# Nanobody mutations against molybdopterin synthase catalytic subunit

The target is the molybdopterin synthase catalytic subunit from Bilateria.

Target sequence: MANFLSITREPLDVAAITNSIFHEDCGAVSLFVGTTRKSFDGKMVHSLEYEAYETMALKELKKICDSVRSNWKDVVNIAIHHRLGLVAPKEASVVIAISSPHREDAFKAVSYSIEHLKKSVPIWKKELYSDGDSSWKENKECQWMNMRQRQLYFPKNSDM

Starting nanobody, numbered sequentially along the chain: EVQLVESGGGLVQPGRSLTLSCAASGFTVSNNVPGWYRQAPGKQRELVAAIYREVTIYADSVKGRFTISRDNAKNSIYLQMNSLRPEDTALYYCARHLLLFERGSDTVWGQGTQVTVSS

A model of the two together, with the target as the first chain:
Amino acid sequence: MANFLSITREPLDVAAITNSIFHEDCGAVSLFVGTTRKSFDGKMVHSLEYEAYETMALKELKKICDSVRSNWKDVVNIAIHHRLGLVAPKEASVVIAISSPHREDAFKAVSYSIEHLKKSVPIWKKELYSDGDSSWKENKECQWMNMRQRQLYFPKNSDM
Amino acid sequence: EVQLVESGGGLVQPGRSLTLSCAASGFTVSNNVPGWYRQAPGKQRELVAAIYREVTIYADSVKGRFTISRDNAKNSIYLQMNSLRPEDTALYYCARHLLLFERGSDTVWGQGTQVTVSS
Repeated sequence: MANFLSITREPLDVAAITNSIFHEDCGAVSLFVGTTRKSFDGKMVHSLEYEAYETMALKELKKICDSVRSNWKDVVNIAIHHRLGLVAPKEASVVIAISSPHREDAFKAVSYSIEHLKKSVPIWKKELYSDGDSSWKENKECQWMNMRQRQLYFPKNSDM
Repeated sequence: EVQLVESGGGLVQPGRSLTLSCAASGFTVSNNVPGWYRQAPGKQRELVAAIYREVTIYADSVKGRFTISRDNAKNSIYLQMNSLRPEDTALYYCARHLLLFERGSDTVWGQGTQVTVSS
């Protein structure tokens, strides 16, 4: 029984993540892939840009895993991967994959995991619009859009 | 309306202490991701400290000297700054990030409070 948790700026490899949680005692894998929609709040979205406090986010993801295992005792492997940075339409921002002996627990565990990820994990987003509307202008003092390299003020020790 | 109001900045000598306060209105700090940032002239805005649930994080340059805290009853966050150095001179902002459950995506910033550390 293992947790595979990742906060990464690299594109998410859905096939590799899914393969990482197969187990010979499991008859089911349930998968959620969150993607960027083209339209949000009536505006055409060019991309979403995700940021997080990585150490805090990883701790909250672990709590989600603990809760999943408390609620569904037979769950075997849990993978939760969230991408940071720019995520264009049709690209994945999050992949959750859970293996279980039985399909009902796999479905319920994934549903629980994404619900609580959105409610409790310190990940946030900015919406980048293609139609020239400047709702993100109120956040222009946040300089993450202009960074070509990682923020130097974030801790580098994020092996939590 | 969501607002953040910083206070407590000022001019202090090196080695002294200050406490910054950030009063929040229009949202509950315990349900959000608050943090302190600073910007020195000619430099990029940088994270100083953040608090969420039982976890705190600090920039390497302030670790051991600064402490972030939260008072949920007053809907406020604080930054205790000890052993201040001239390089801590900056405009200090508090900010609030939305969790992904919430509609909207905009981080809210305060107007900032100036901290100047000099002889």

All structures here are predicted, and every binding outcome is computed from them rather than measured.

## Step 1: F101->G

What does F101->G in CDR3 do to the starting design?

The modelled interaction stays about the same, so the template, meaning the best design so far, is unchanged. Glycine gives up phenylalanine's packing against target K118 and K119 but keeps the backbone hydrogen bond to K118. Binder S105 also loses contact with target K126 and E127. The aromatic ring appears dispensable.

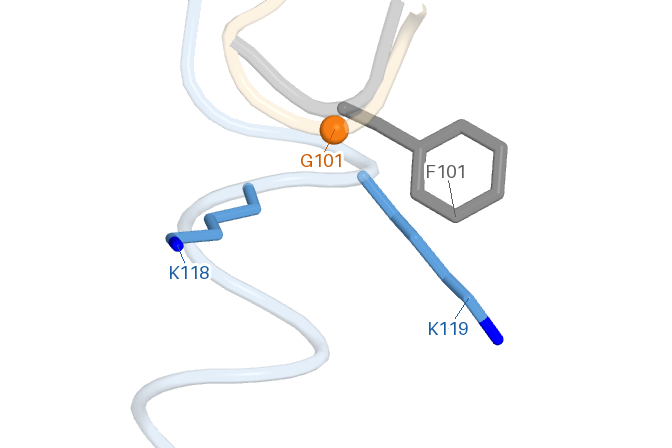
F101->G beside target K118 and K119, with the old side chain gray, the new one orange and target residues blue. Each close-up shows one of several predicted models, with close polar atoms joined by dashes; some don't hold up in repeat predictions, and the text doesn't count them.

## Step 2: F101->Y

How does F101->Y, which adds a hydroxyl to the ring, compare?

It weakens the modelled interaction and is dropped. Tyrosine still lies against target K118 and K119, but binder positions 100 and 101 both lose their backbone hydrogen bonds to K118. Accommodating the hydroxyl may pull the loop's backbone out of line.

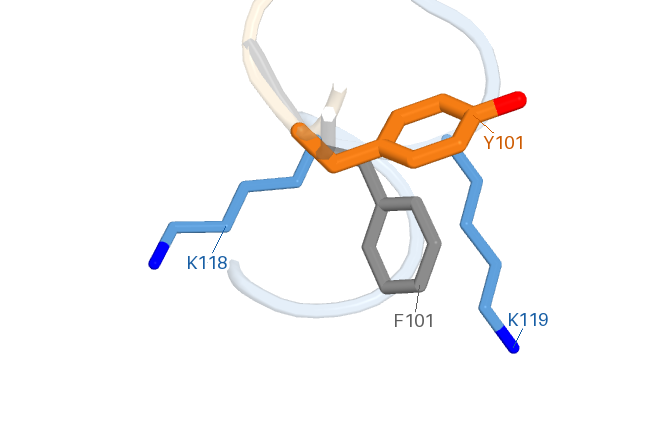
F101->Y with target K118 and K119.

## Step 3: H97->R

What follows when H97->R puts a long, charged side chain in CDR3?

The modelled interaction gets weaker, and H97 stays. Histidine both packs against and hydrogen-bonds to target Y53 and W124, whereas arginine keeps only the W124 packing. Binder L100 also switches its backbone bond from target K118 to I123. A compact polar ring probably fits these aromatic residues better than a flexible chain does.

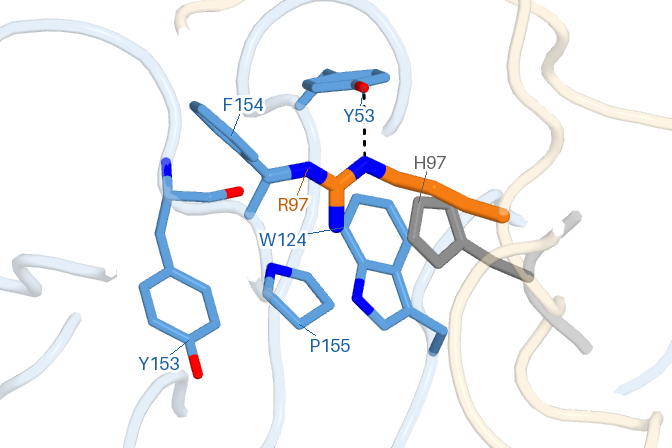
H97->R with target Y53, W124, Y153, F154 and P155.

## Step 4: F101->L

What is the effect of F101->L, an aromatic-to-aliphatic swap in CDR3?

Little changes in the strength of the modelled interaction, and the template keeps F101. Leucine preserves both the packing against target K118 and K119 and the backbone bond to K118. As with glycine, binder S105 lets go of target K126 and E127 at no evident cost, suggesting that those contacts are minor.

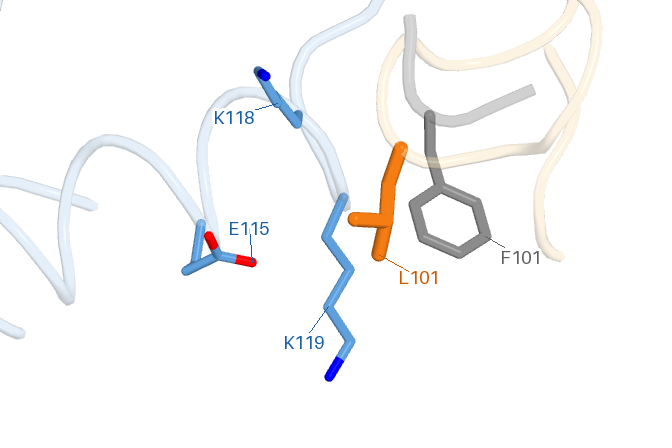
F101->L with target E115, K118 and K119.

## Step 5: F101->Y and V108->I

How do the CDR3 mutations F101->Y and V108->I fare together?

The pair gives a weaker modelled interaction, and neither is kept. Y101 gains a hydrogen bond to target E115 and retains its backbone bond to K118, but loses the K119 packing. Binder position 108 has no consistent target contact before or after. Binder L100 again loses its backbone bond to target K118, which points toward the tyrosine, although V108->I is not tested alone.

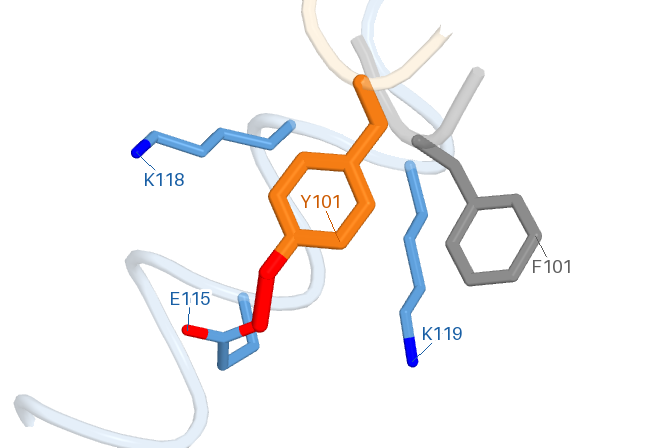
F101->Y with target E115, K118 and K119, the old binder overlaid on the new pose.

## Step 6: L100->F

What happens when L100->F enlarges a hydrophobic CDR3 side chain?

The modelled interaction weakens, so leucine remains. L100 nestles among target Y50, K118, I123, W124 and K125. Phenylalanine reaches target L117 but loses W124 and K125, and its backbone bond moves from K118 to I123. Binder F101 loses its own bond to K118 too. The ring seems unable to sit here without displacing the loop.

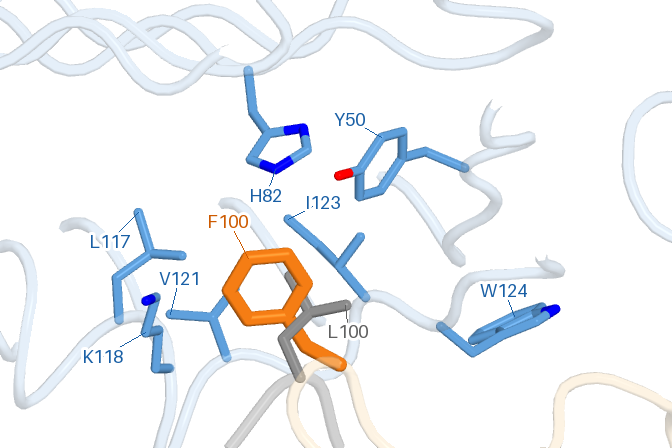
L100->F among target residues including Y50, L117, K118, I123 and W124.

## Step 7: V55->E

What comes of placing a negative charge in CDR2 with V55->E?

The modelled interaction gets stronger, and this variant becomes the template. Like valine, glutamate rests against M56 and K59 on a target helix, but it adds a salt bridge to K59, a likely source of the gain. The shifted pose also relieves like-charge approaches between binder R53 and target K63, and between binder E54 and target E60.

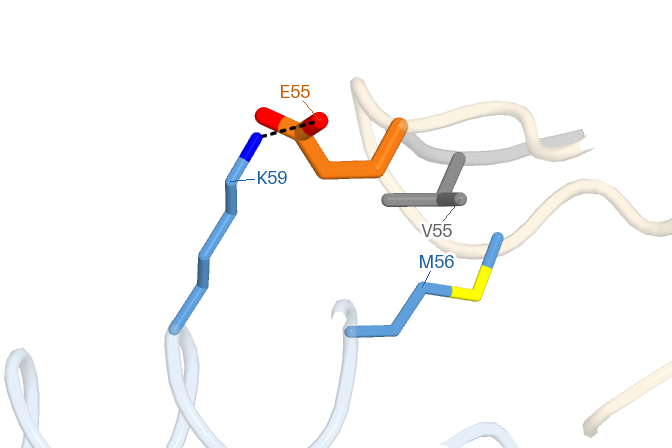
V55->E with target M56 and K59.

## Step 8: L100->A

How does the template respond when L100->A trims a CDR3 side chain?

Its modelled interaction is weaker, and the mutation is discarded. Alanine still touches target Y50, I123, W124 and K125, but leaves K118 and makes backbone hydrogen bonds to I123 and K125 instead. Binder F101 also loses its bond to K118. Since both a larger and a smaller residue do worse, leucine's size probably helps position the loop.

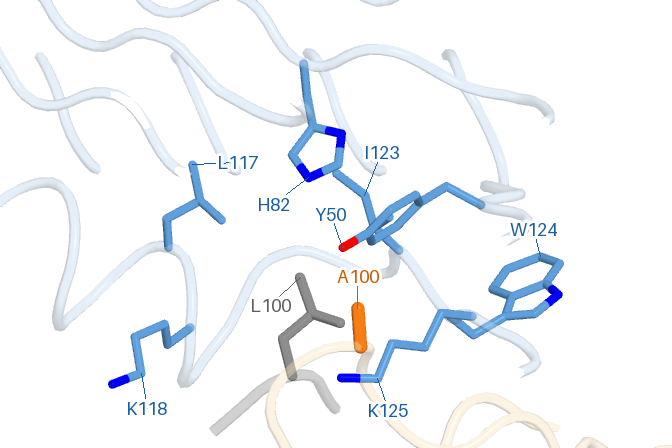
L100->A among target residues including Y50, K118, I123, W124 and K125.

## Step 9: P34->M and E55->D

What results from combining P34->M in CDR1 with E55->D in CDR2?

Together they strengthen the modelled interaction, and both enter the template. The shorter aspartate keeps glutamate's packing against target M56 and K59 and its salt bridge to K59. Methionine, like proline, only grazes target Y53. These nearly unchanged contacts do not explain the gain, and neither mutation can be credited separately.

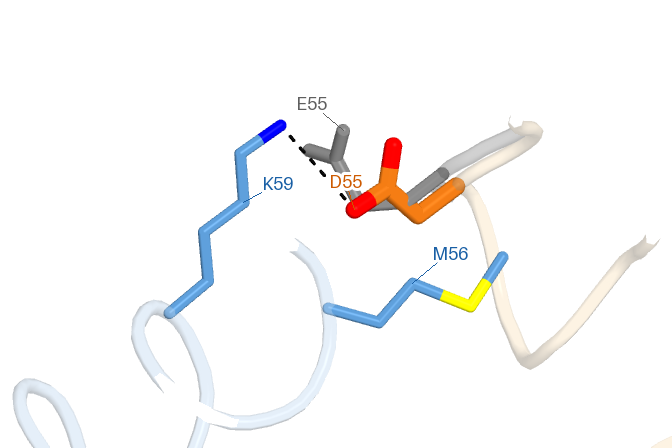
E55->D with target M56 and K59.

## Step 10: R53->S

What does R53->S, a change to a small neutral residue in CDR2, bring?

The modelled interaction becomes far weaker, so the template retains arginine. Binder R53 forms a salt bridge with E60 on the target helix, while serine only brushes target E60 and K63. It has neither arginine's reach nor its charge, and the missing salt bridge is the likely cause.

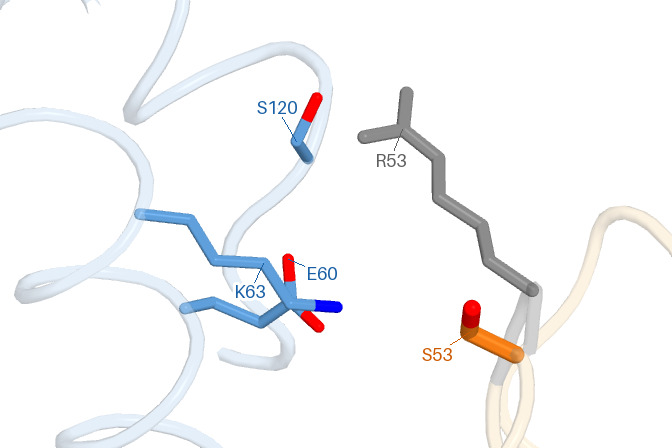
R53->S with target E60, K63 and S120.

## Step 11: V33->Y and L99->Y

Where do V33->Y in CDR1 and L99->Y in CDR3 leave the design?

They leave it with a much weaker modelled interaction, and both are dropped. In the template, V33 sits against target Y53 and P122, while L99 skims the target stretch from K118 to I123. The variant cannot be placed reliably on the target, so its contacts are unknown. Crowding is plausible, but either tyrosine, or both, could be responsible.

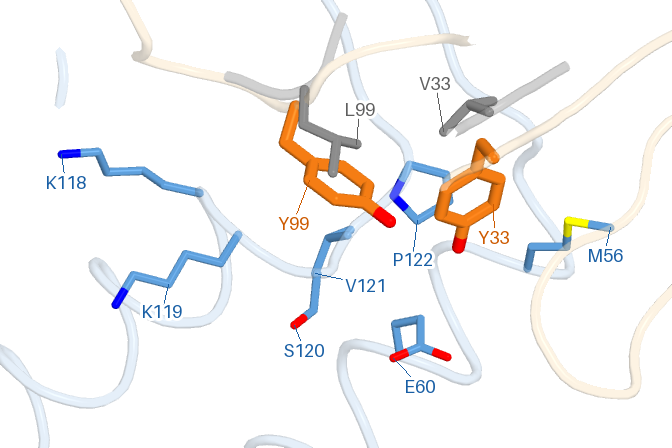
V33->Y and L99->Y with target M56, E60 and K118 through P122.

## Step 12: L98->M

How does L98->M, which removes a side-chain branch in CDR3, turn out?

The modelled interaction holds about level, and the template keeps L98. Both leucine and methionine make only glancing contact with target I123 and W124. A swap between similarly sized hydrophobic residues probably matters little at such a peripheral position.

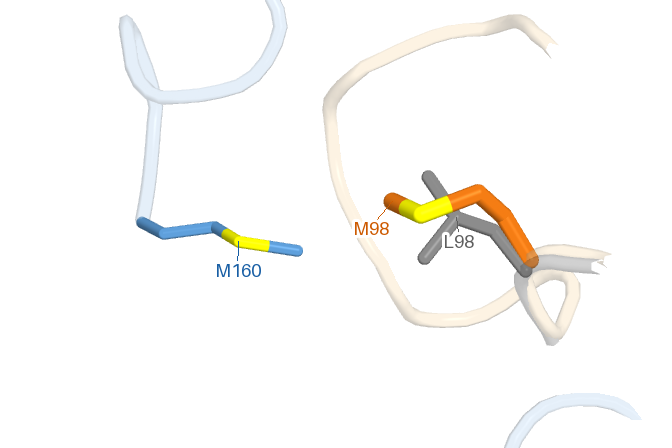
L98->M with target M160, the old binder overlaid on the new pose.

## Step 13: R53->Y

What if R53->Y puts an aromatic ring in CDR2?

A far weaker modelled interaction results, and R53 stays. The predicted pose is too uncertain to assign new contacts, but neutral tyrosine cannot reproduce the salt bridge to target E60. Taken with serine, this suggests that bulk is no substitute for a well-placed positive charge.

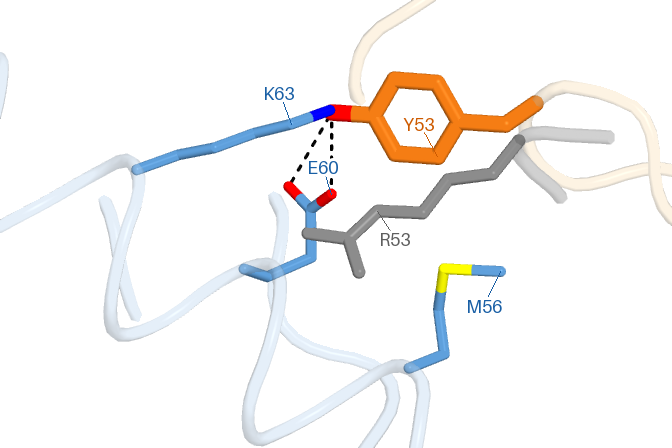
R53->Y with target M56, E60 and K63, the old binder overlaid on the new pose.

## Step 14: H97->Y

What is the outcome of exchanging one CDR3 ring for another with H97->Y?

The modelled interaction weakens sharply, and the mutation is set aside. No dependable pose shows what replaces histidine's packing and hydrogen bonds with target Y53 and W124. Arginine and tyrosine are both longer than histidine, so its size and the placement of its ring nitrogens may be what this site requires.

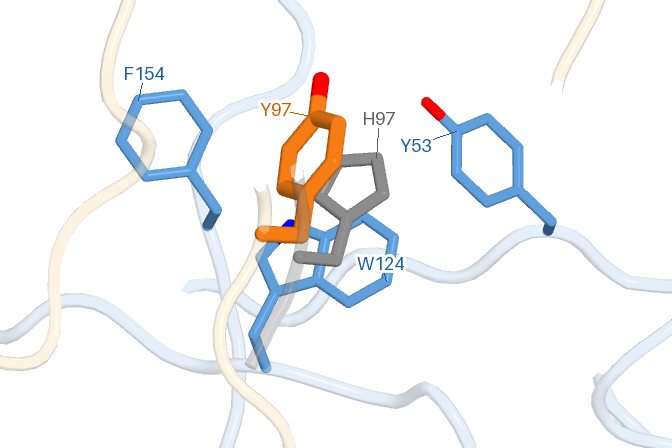
H97->Y with target Y53, W124 and F154.

## Step 15: L99->W

What happens when L99->W brings a large indole ring into CDR3?

The modelled interaction gets much weaker, so L99 is retained. Where leucine touches the target only lightly, tryptophan presses against its I123 and W124. Binder L100, however, loses its packing against target K118 and I123 and its backbone bond to K118. The new ring appears to gain its contacts by dislodging a more important neighbor.

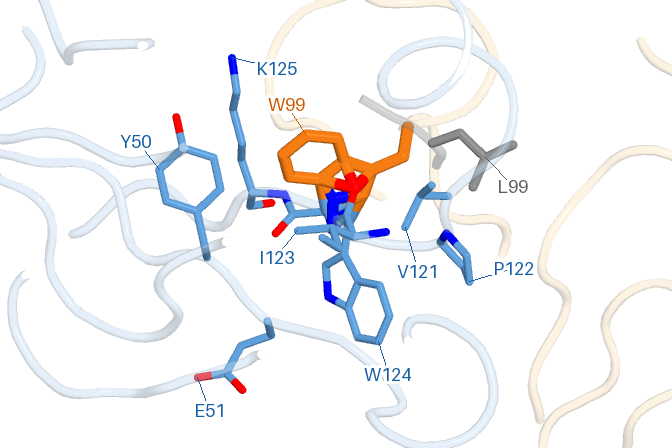
L99->W with target Y50, E51 and V121 through K125.

## Step 16: N32->A

What does removing a CDR1 amide with N32->A do?

It makes the modelled interaction stronger, and A32 joins the template. Neither asparagine nor alanine is in steady contact with the target, so direct contacts offer no explanation. The pose does shift, and an indirect effect on the shape of CDR1 is possible.

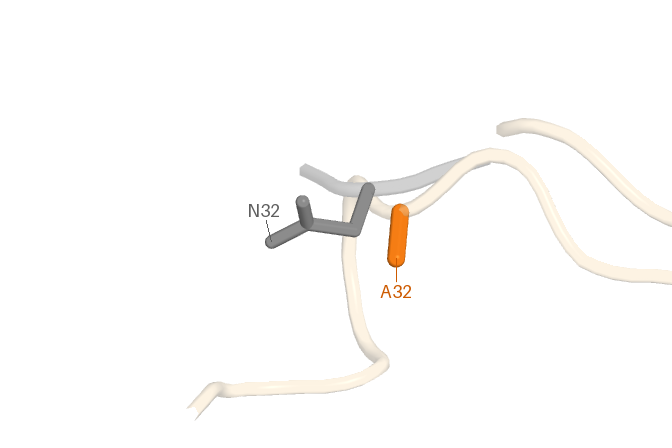
N32->A, with no target residue near enough to be drawn.

## The best design and what the target favors

The best design in the series carries N32->A, P34->M and V55->D. Its modelled interaction is far stronger than that of the starting nanobody, and its interface is predicted with confidence.

Final sequence: EVQLVESGGGLVQPGRSLTLSCAASGFTVSNAVMGWYRQAPGKQRELVAAIYREDTIYADSVKGRFTISRDNAKNSIYLQMNSLRPEDTALYYCARHLLLFERGSDTVWGQGTQVTVSS

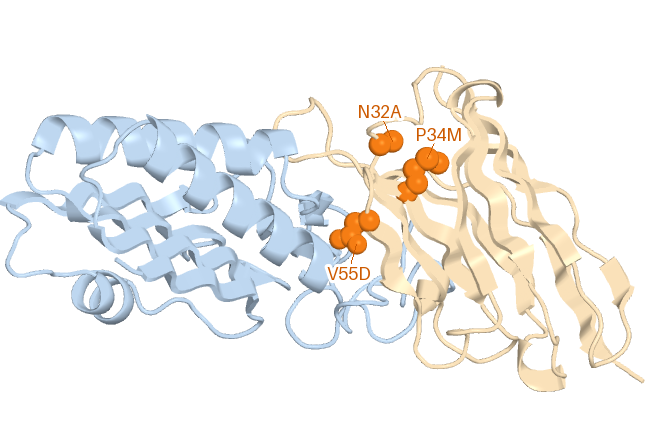
The whole final complex, with the target pale blue, the binder pale orange and side chains that differ from the start as orange spheres.

Along the target helix bearing M56, K59 and E60, the predictions favor complementary charges in CDR2: arginine at binder position 53 to pair with E60, and aspartate or glutamate at 55 to pair with K59 while packing against M56.

At target Y53 and W124, they favor a compact histidine at binder position 97 that both packs and hydrogen-bonds. Binder V33, Y37, L47, A50 and I57 also surround target Y53, and binder Y52 spans from the helix to target S120 and P122, although none of these is tested on its own.

In CDR3, they also favor leucine at 100, with binder positions 100 and 101 both hydrogen-bonded to the backbone of target K118. Every variant seen to lose that bond from position 100 has a weaker modelled interaction. Position 101 accepts phenylalanine, leucine or glycine, and 98 accepts leucine or methionine. In CDR1, alanine is favored at 32 for unclear reasons, while methionine at 34 is supported only alongside D55.

The predictions argue against replacing binder R53 with a neutral residue, resizing L100, lengthening H97, placing tyrosine at 101 or tryptophan at 99, and pairing tyrosines at 33 and 99.